# Fitting a minibinder to a putative pre-16S rRNA nuclease

A methionine projects from one helix of this target, a putative pre-16S rRNA nuclease from Alphaproteobacteria, with a phenylalanine one turn along and a strand running nearby. A 93-residue minibinder is modelled against this surface. All structures and binding changes here are computer predictions, with nothing measured.

Target sequence: MAYTDSLNDFAGTLSAGRLLGLDLGSKTLGLALSDTDATIATPFETYPRGKFGHDADVLCDLIDLHEIKGLVCGLPLNMDASSGTRVQATRAYVRNLSHHNRFALPILLWDERLSSVAVERTLLEADVSRRRRAQVIDKMAAAFILQGALDALNK

Starting binder: MLEEVERELTKELRKLLAELDGDMEVTFIVGVEPLDDGDLLLRAFVMVLYYKDGKLKEVFVNMAEKVSANPSKEVIKEFAKKVVEEVREKLSQ

Computed backbone of the complex, before any changes:
Amino acid sequence: MAYTDSLNDFAGTLSAGRLLGLDLGSKTLGLALSDTDATIATPFETYPRGKFGHDADVLCDLIDLHEIKGLVCGLPLNMDASSGTRVQATRAYVRNLSHHNRFALPILLWDERLSSVAVERTLLEADVSRRRRAQVIDKMAAAFILQGALDALNK
Amino acid sequence: MLEEVERELTKELRKLLAELDGDMEVTFIVGVEPLDDGDLLLRAFVMVLYYKDGKLKEVFVNMAEKVSANPSKEVIKEFAKKVVEEVREKLSQ
Repeated sequence: MAYTDSLNDFAGTLSAGRLLGLDLGSKTLGLALSDTDATIATPFETYPRGKFGHDADVLCDLIDLHEIKGLVCGLPLNMDASSGTRVQATRAYVRNLSHHNRFALPILLWDERLSSVAVERTLLEADVSRRRRAQVIDKMAAAFILQGALDALNK
Repeated sequence: MLEEVERELTKELRKLLAELDGDMEVTFIVGVEPLDDGDLLLRAFVMVLYYKDGKLKEVFVNMAEKVSANPSKEVIKEFAKKVVEEVREKLSQ
């Protein structure tokens, strides 16, 4: 199976190298990369979502360029563990990605019940600040998702 | 506990802002993970966008520390200071 909720199944199919973290938003793809030892996550980029085929090709280009060995995708469960529309959309996206002809990496669905996010901004241009803040939040969320999985894998 | 970490990080980041001659936009995420021995892994991600002379410098800090399950306010304050000191160091590079 190309994707799994099981950390052990994911680890069993994973080659050594960088992992890519994905926070799937309604309109954005938040991305993070690990180091080559798969220990530390760093925010990478936030891309606007387009049609699935184009977005999947962008992801595959990044996978080739950075020699990515696996993907960690956040699963946004509610705090009561219920599955909302975002969870259903995330599972559908990952399923489509696992069937994409260029995509061949293992995918881990990772529970992203984040504890809290607090943001403080100081900018002179408020409209630019709000858009840039959202992009930063998305890629930082991807890094947080990825870091959680890295910590678990290296236990 | 996370509200206390958030408050202490905000406090230390505001001190850093007051020291700088540019503008700073900060985004941070804090989290805790229970460990098998009953301790917690406390983690902070801090992204700083520093604007000076029309230029943007982007700094990211990813720091974690093992703490007891009910850490004192002093432990939380020291963690926040360590995180922001790392931000300060990266801004000066």

That methionine is M140 and the phenylalanine is F144. Edits always belong to the binder, while I40, A41, T42, P43 and everything numbered above 100 belong to the target. Each variant is built on the best design so far and compared with it.

## Variant 1: E6D, F45L, L49K, F60Y

In the binder's first helix, E6 rests on A118. In its sheet, F45 covers A143, F144 and Q147, L49 meets R132, and F60 lies on T42 and P43. Predicted binding is essentially unchanged, and the starting design stays.

Y60 adds M140 and a hydrogen bond to the A41 backbone, and D6 hydrogen-bonds to T122. However, L45 loses Q147 and K49 only grazes V136. Gains and losses may cancel.

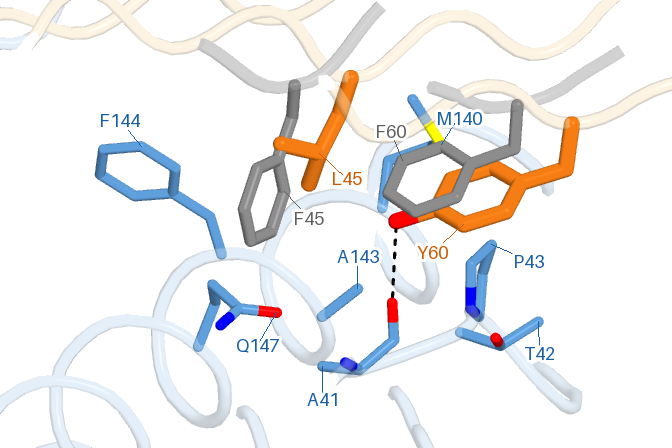
F60Y and F45L near T42, P43 and F144, with old side chains gray, new ones orange and target residues blue. In every panel, a dashed line is a polar contact in that particular model; the discussion ignores those that don't recur across predictions.

## Variant 2: V26H, V30H, G31L, F60W

V26, V30 and G31, on the binder's first strand, only brush the target between S115 and R121 and at F144. F60 sits on T42 and P43. Together these edits greatly reduce predicted binding.

The binder shifts, with H30 on T122, L31 on F144 and W60 keeping the old ring's partners. Added bulk along the strand may be hard to accommodate.

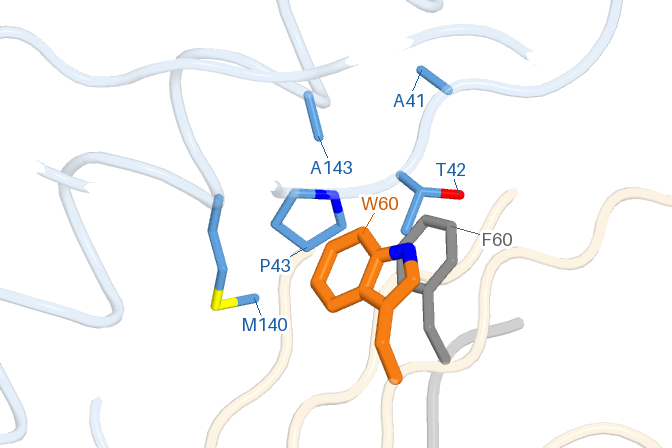
F60W beside the target's T42, P43 and M140.

## Variant 3: M24T, F28Y, G31S, R43F

First-strand M24, F28 and G31 make only glancing contacts, while second-strand R43 lies along Q147 and forms a salt bridge with D151. Predicted binding is sharply reduced.

T24 and Y28 gain backbone hydrogen bonds to E125 and R121, and S31 meets A118 and F144. F43 hardly reaches D151, so the lost charge pair is one plausible cost.

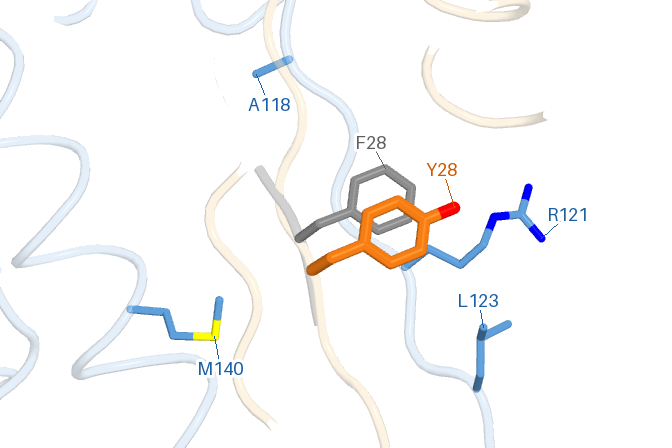
F28Y with the target's A118, R121 and L123.

## Variant 4: E6I, I29L, R43Q, M47F

E6 touches A118, I29 contacts V117, M140 and F144, R43 pairs with D151, and M47 nestles among P43, V136 and M140. The result is a large reduction in predicted binding.

I6 meets V119 and R121, L29 trades V117 for E120, and F47 adds K139. Q43 offers D151 only a neutral hydrogen bond, and the binder's E58 loses its salt bridge to K139. Weaker charge pairing may contribute, though no edit is isolated.

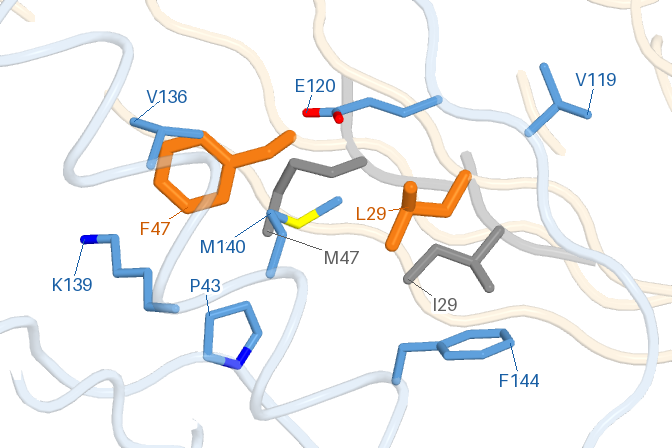
I29L and M47F around the target's V136, M140 and F144.

## Variant 5: L2T, T27K, N62V

L2 touches S115, T27 rests on M140, and third-strand N62 hydrogen-bonds to Q147 and the A41 backbone. Predicted binding is reduced severely.

No reliable pose emerges, so new contacts cannot be read. Lysine would bring charge near a greasy methionine, and valine's side chain cannot make asparagine's hydrogen bonds. Either could matter.

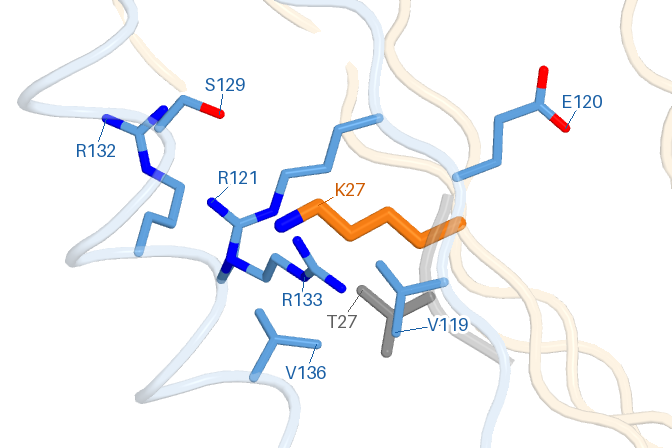
T27K laid onto the earlier design's pose, near the target's E120, R133 and V136.

## Variant 6: T10S, L41Y, F60E

Helical T10 skims E120, second-strand L41 skims D151, and F60 covers T42 and P43. This combination leaves predicted binding much reduced.

The model cannot place the binder with confidence. A carboxylate is probably a poor substitute for a ring lying against proline, though the other edits may share the blame.

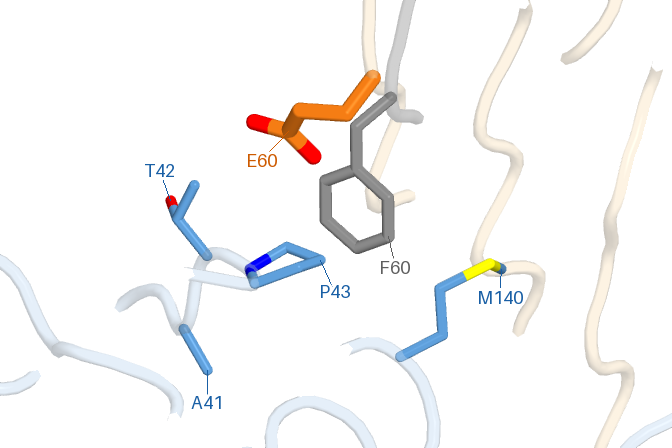
F60E with the target's A41, T42 and P43.

## Variant 7: E25R, V26L, I29K, F45H

E25 contacts L123, V26 lightly meets V119 to R121, I29 leans on V117, M140 and F144, and F45 spans A143, F144 and Q147. Predicted binding is reduced.

L26 gains a backbone hydrogen bond with L123, and K29 a salt bridge with E120. But K29 leaves M140, H45 leaves Q147, and R25 approaches the similarly charged R133. Repulsion and poorer nonpolar cover may outweigh the gains.

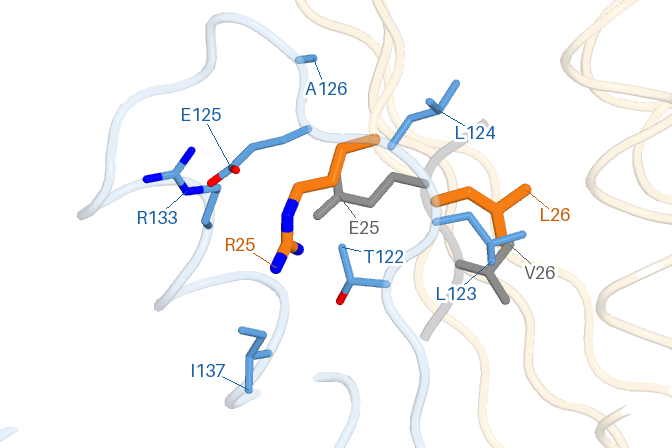
E25R and V26L near the target's L123, E125 and R133.

## Variant 8: L2N, F28K, R43S, F60I

L2 meets S115, F28 grazes V117, A118 and M140, R43 pairs with D151, and F60 lies over T42 and P43. Here predicted binding is heavily reduced.

With no trustworthy pose, the cause stays uncertain. Removing both the arginine's charge and the ring at position 60 could be responsible.

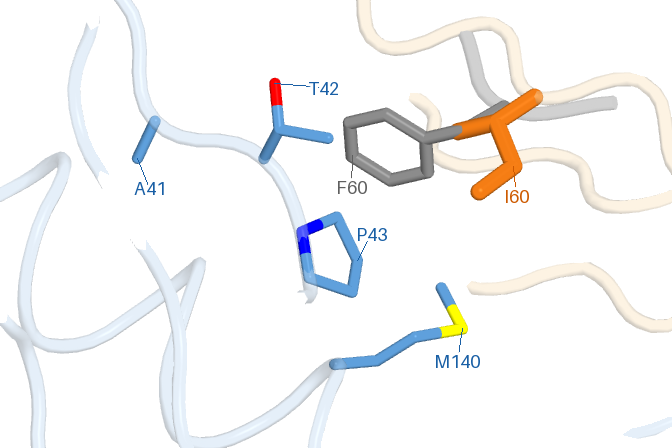
F60I laid onto the earlier design's pose, beside the target's T42 and P43.

## Variant 9: F28L

F28, in the first strand, makes only faint contact with V117, A118 and M140. This single edit improves predicted binding, and the variant becomes the best design so far.

L28 itself just brushes E120, R121 and T122, while the binder's L49 gains V136 and its L56 gains R132. The benefit seems indirect: a smaller side chain may let the sheet settle more comfortably against the target.

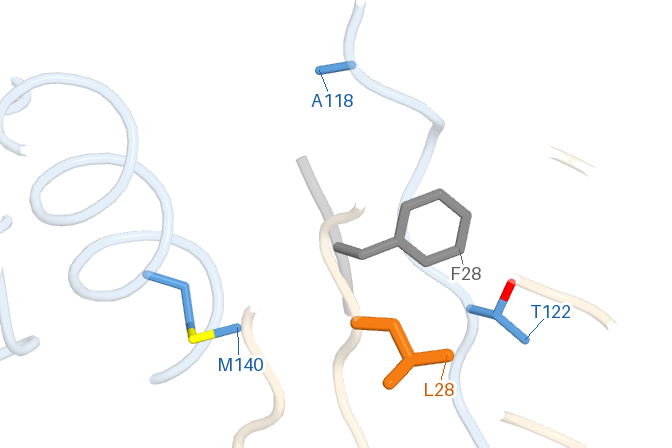
F28L with the target's A118, T122 and M140.

## Variant 10: E33D, F45H, Y51F

E33 makes a backbone hydrogen bond with S116 and a salt bridge with K155, but sits near the acidic D151. F45 covers A143, F144 and Q147, and Y51 touches V128. Against the F28L design, predicted binding is reduced.

D33 turns to S115, H45 loses Q147, and F51 has no stable partner. The binder's R43 also gives up D151 for F144. The lost salt bridges and the more polar ring at 45 are possible costs.

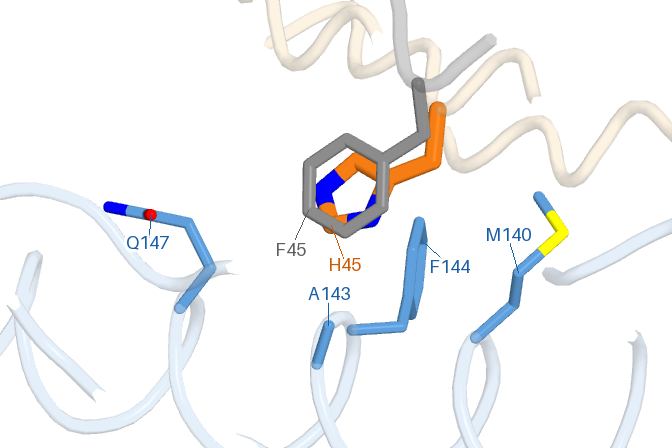
F45H against the target's A143, F144 and Q147.

## Variant 11: E33Y, F45L, E58D, N62P

E33 pairs with K155, and E58 with K139. F45 lies on the helix around F144, while N62 touches I40 and hydrogen-bonds to A41 and Q147. A steep reduction in predicted binding follows.

The pose moves, taking Y33 to W110, L114 and A152. L45 keeps its partners, but D58 loses steady contact and P62 retains only I40. Proline lacks asparagine's hydrogen-bonding groups and may also distort the strand.

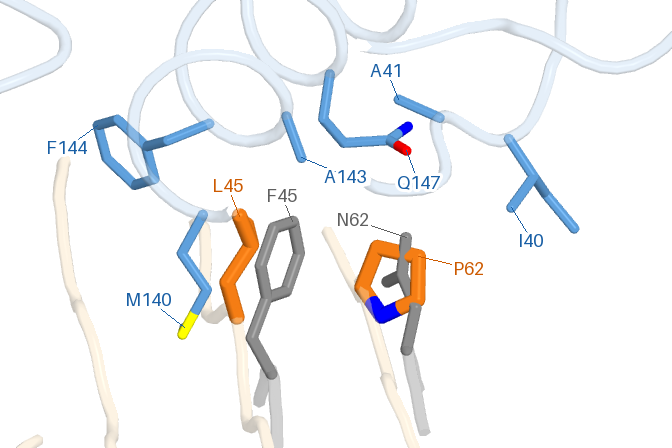
F45L and N62P near the target's I40, A41, F144 and Q147.

## Variant 12: E6R, G31M, E33R, F60V

E6 lightly touches V119 to T122, G31 grazes V117, E33 engages S116 and K155, and F60 rests on T42 and P43. Predicted binding comes out greatly reduced.

R6 and R33 form salt bridges with E120 and E112, and M31 contacts V117 and F144. V60 keeps only P43. The smaller side chain there may hurt, but these mostly richer contacts do not explain so large a drop.

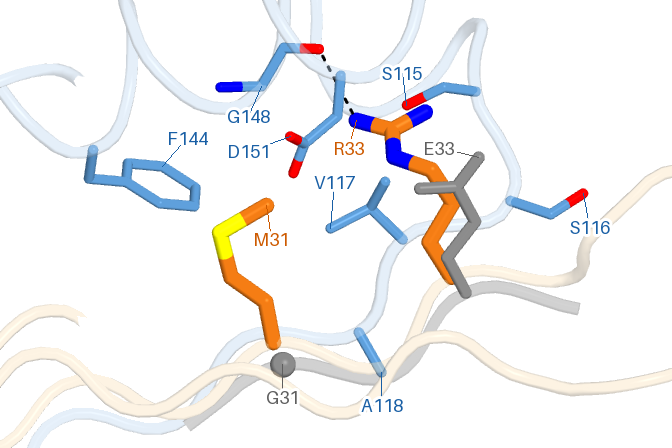
E33R and G31M near the target's V117, F144 and D151.

## Variant 13: T10L, F45L, E58K

T10 barely reaches T122, F45 covers A143, F144 and Q147, and E58 forms a salt bridge with K139. The edits reduce predicted binding.

L10 finds no lasting partner, L45 loses Q147, and K58 faces another positive charge in K139. Since F45L was part of the neutral first variant, the charge reversal is the likelier suspect.

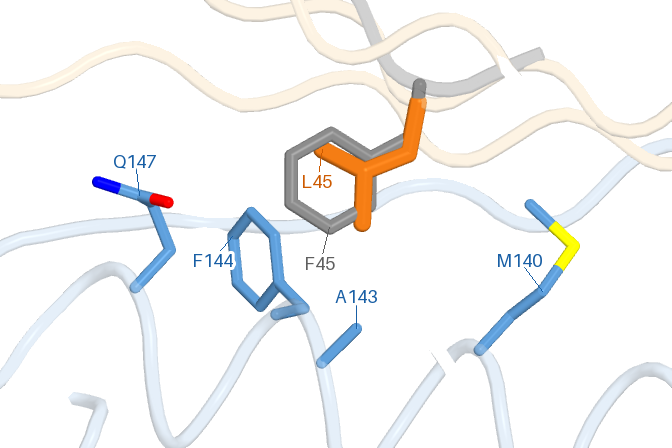
F45L beside the target's A143, F144 and Q147.

## Variant 14: R14M, E25M, E58Y

R14 skims L124 from the first helix, E25 touches V128 and pairs with R133, and E58 pairs with K139. Predicted binding is reduced for this set.

M14 only brushes L123, M25 lies against V128, R133 and V136, and Y58 scarcely meets K139. Nonpolar contact apparently fails to repay the removal of acids facing this basic helix.

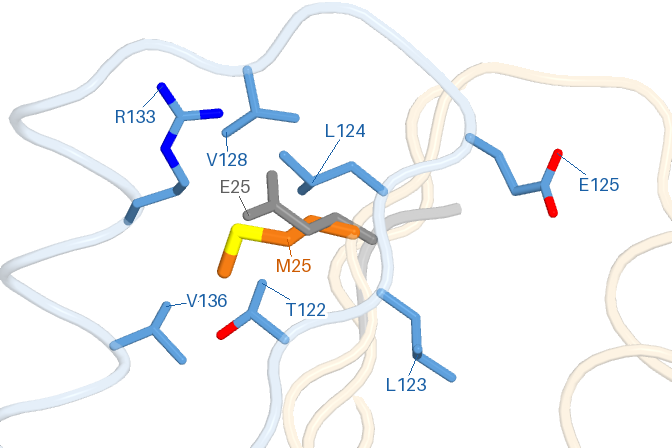
E25M among the target's V128, R133 and V136.

## Variant 15: L2M, E25D, M47F

L2 rests on V117, A118 and V119, E25 meets V128 and pairs with R133, and M47 sits among P43, V136 and M140. Predicted binding is improved, making this the best design so far.

M2 has no steady contact, D25 preserves the salt bridge, and F47 adds K139 to methionine's partners. The ring may fill this hollow better. Still, it is not tested alone here, and it did not rescue variant 4.

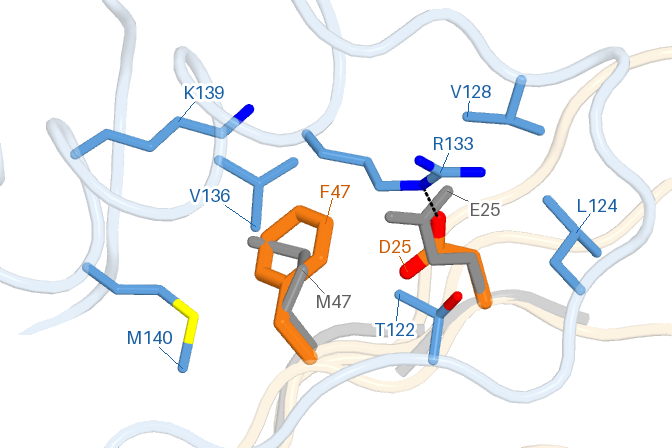
E25D and M47F near the target's R133, V136, K139 and M140.

## Variant 16: E6D, L17M, T27Y, L41R

In the helix, E6 grazes S116 and V117, and L17 has no regular partner. In the sheet, T27 touches M140 and L41 barely meets D151. These edits improve predicted binding, and all are carried forward.

Y27 reaches T122, R133, V136, I137 and M140, seemingly filling the space between the target's strand and helix. M17 contacts L123 and E125. D6 and R41 form salt bridges with R121 and D151, although D25 loses its bridge to R133. Any of the edits could contribute.

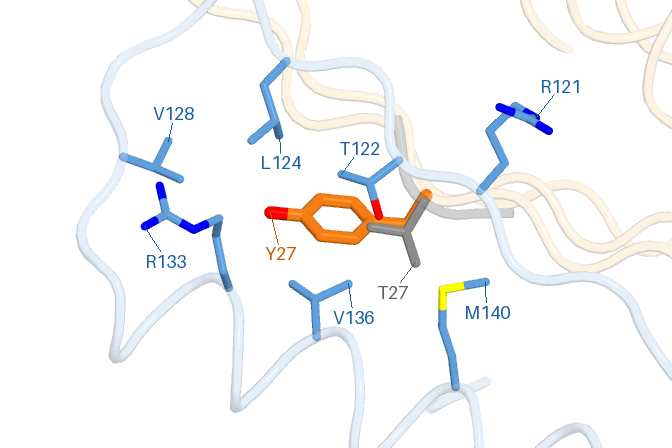
T27Y among the target's T122, R133, V136 and M140.

## Variant 17: T10Y, D25V, I29N, F45M

T10 now touches R121 and L123, and D25 hydrogen-bonds to the backbone of E125 and A126. I29 covers M140 and F144, with F45 alongside on A143, F144 and Q147. Predicted binding is drastically reduced.

The model finds no dependable pose. Valine would remove the aspartate's hydrogen bonds, and asparagine would put a polar group on a hydrophobic patch, both plausible causes.

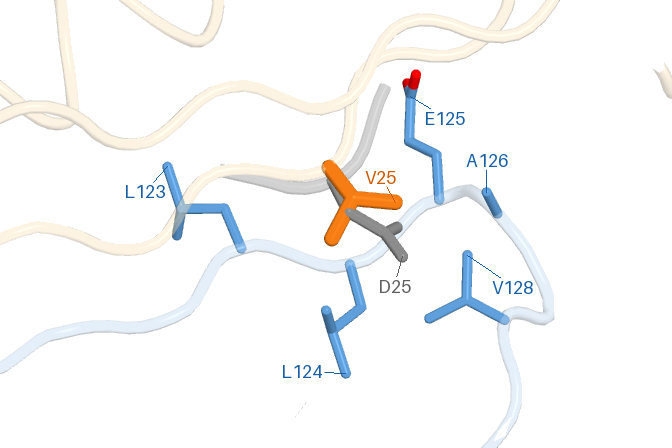
D25V laid onto the earlier design's pose, near the target's L124, E125 and A126.

## Variant 18: F47A

F47, on the second strand, contacts P43, V136, K139 and M140. With this edit alone, predicted binding is greatly reduced.

A47 reaches only M140, and the binder's helix also loses contacts with V119, R121 and L123. Removing the ring probably leaves a cavity and loosens the wider interface.

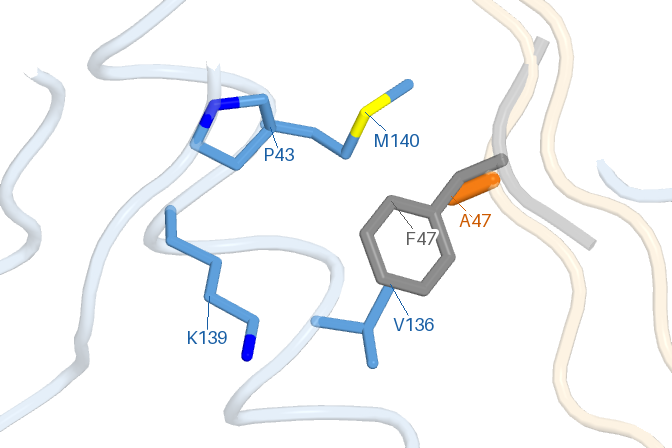
F47A with the target's P43, V136, K139 and M140.

## The final design

The best overall is variant 16, carrying L2M, E6D, L17M, E25D, T27Y, F28L, L41R and M47F. Its predicted binding is greatly improved over the start, and its interface is modelled with confidence.

Final binder: MMEEVDRELTKELRKLMAELDGDMDVYLIVGVEPLDDGDLRLRAFVFVLYYKDGKLKEVFVNMAEKVSANPSKEVIKEFAKKVVEEVREKLSQ

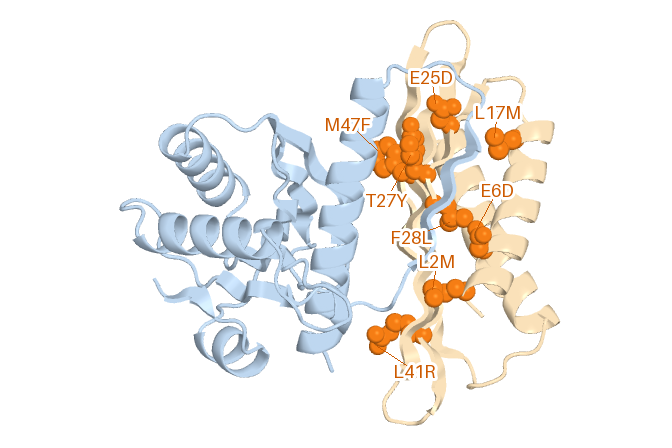
The final complex, target pale blue and binder pale orange, with side chains that differ from the start as orange spheres.

## What this target wants

The predictions favor hydrophobic cover around the target's M140 and F144, supplied by the binder's Y27, I29, F45 and F47. A large side chain at 47 has the most direct support. F60 covers the target's T42 and P43, and only tyrosine replaces it in a variant with no predicted loss.

They also favor strand pairing: the backbones of binder residues 24, 26, 28 and 30 hydrogen-bond to E125, L123, R121 and V119. Leucine suits position 28 better than phenylalanine, and the binder's helix adds cover over V119 and L123.

Around the rim, the favored design matches polar groups. R41 and R43 face D151, D6 faces R121, and E58 faces the basic helix, finally pairing with R132. D25 hydrogen-bonds to the backbone of E125 and A126, and N62 to A41 and Q147.

The predictions argue against shrinking position 47. More tentatively, since these edits came in groups, avoid polar residues at 29, small or charged ones at 60, positive charge at 25 or 58, and losing R43 or N62.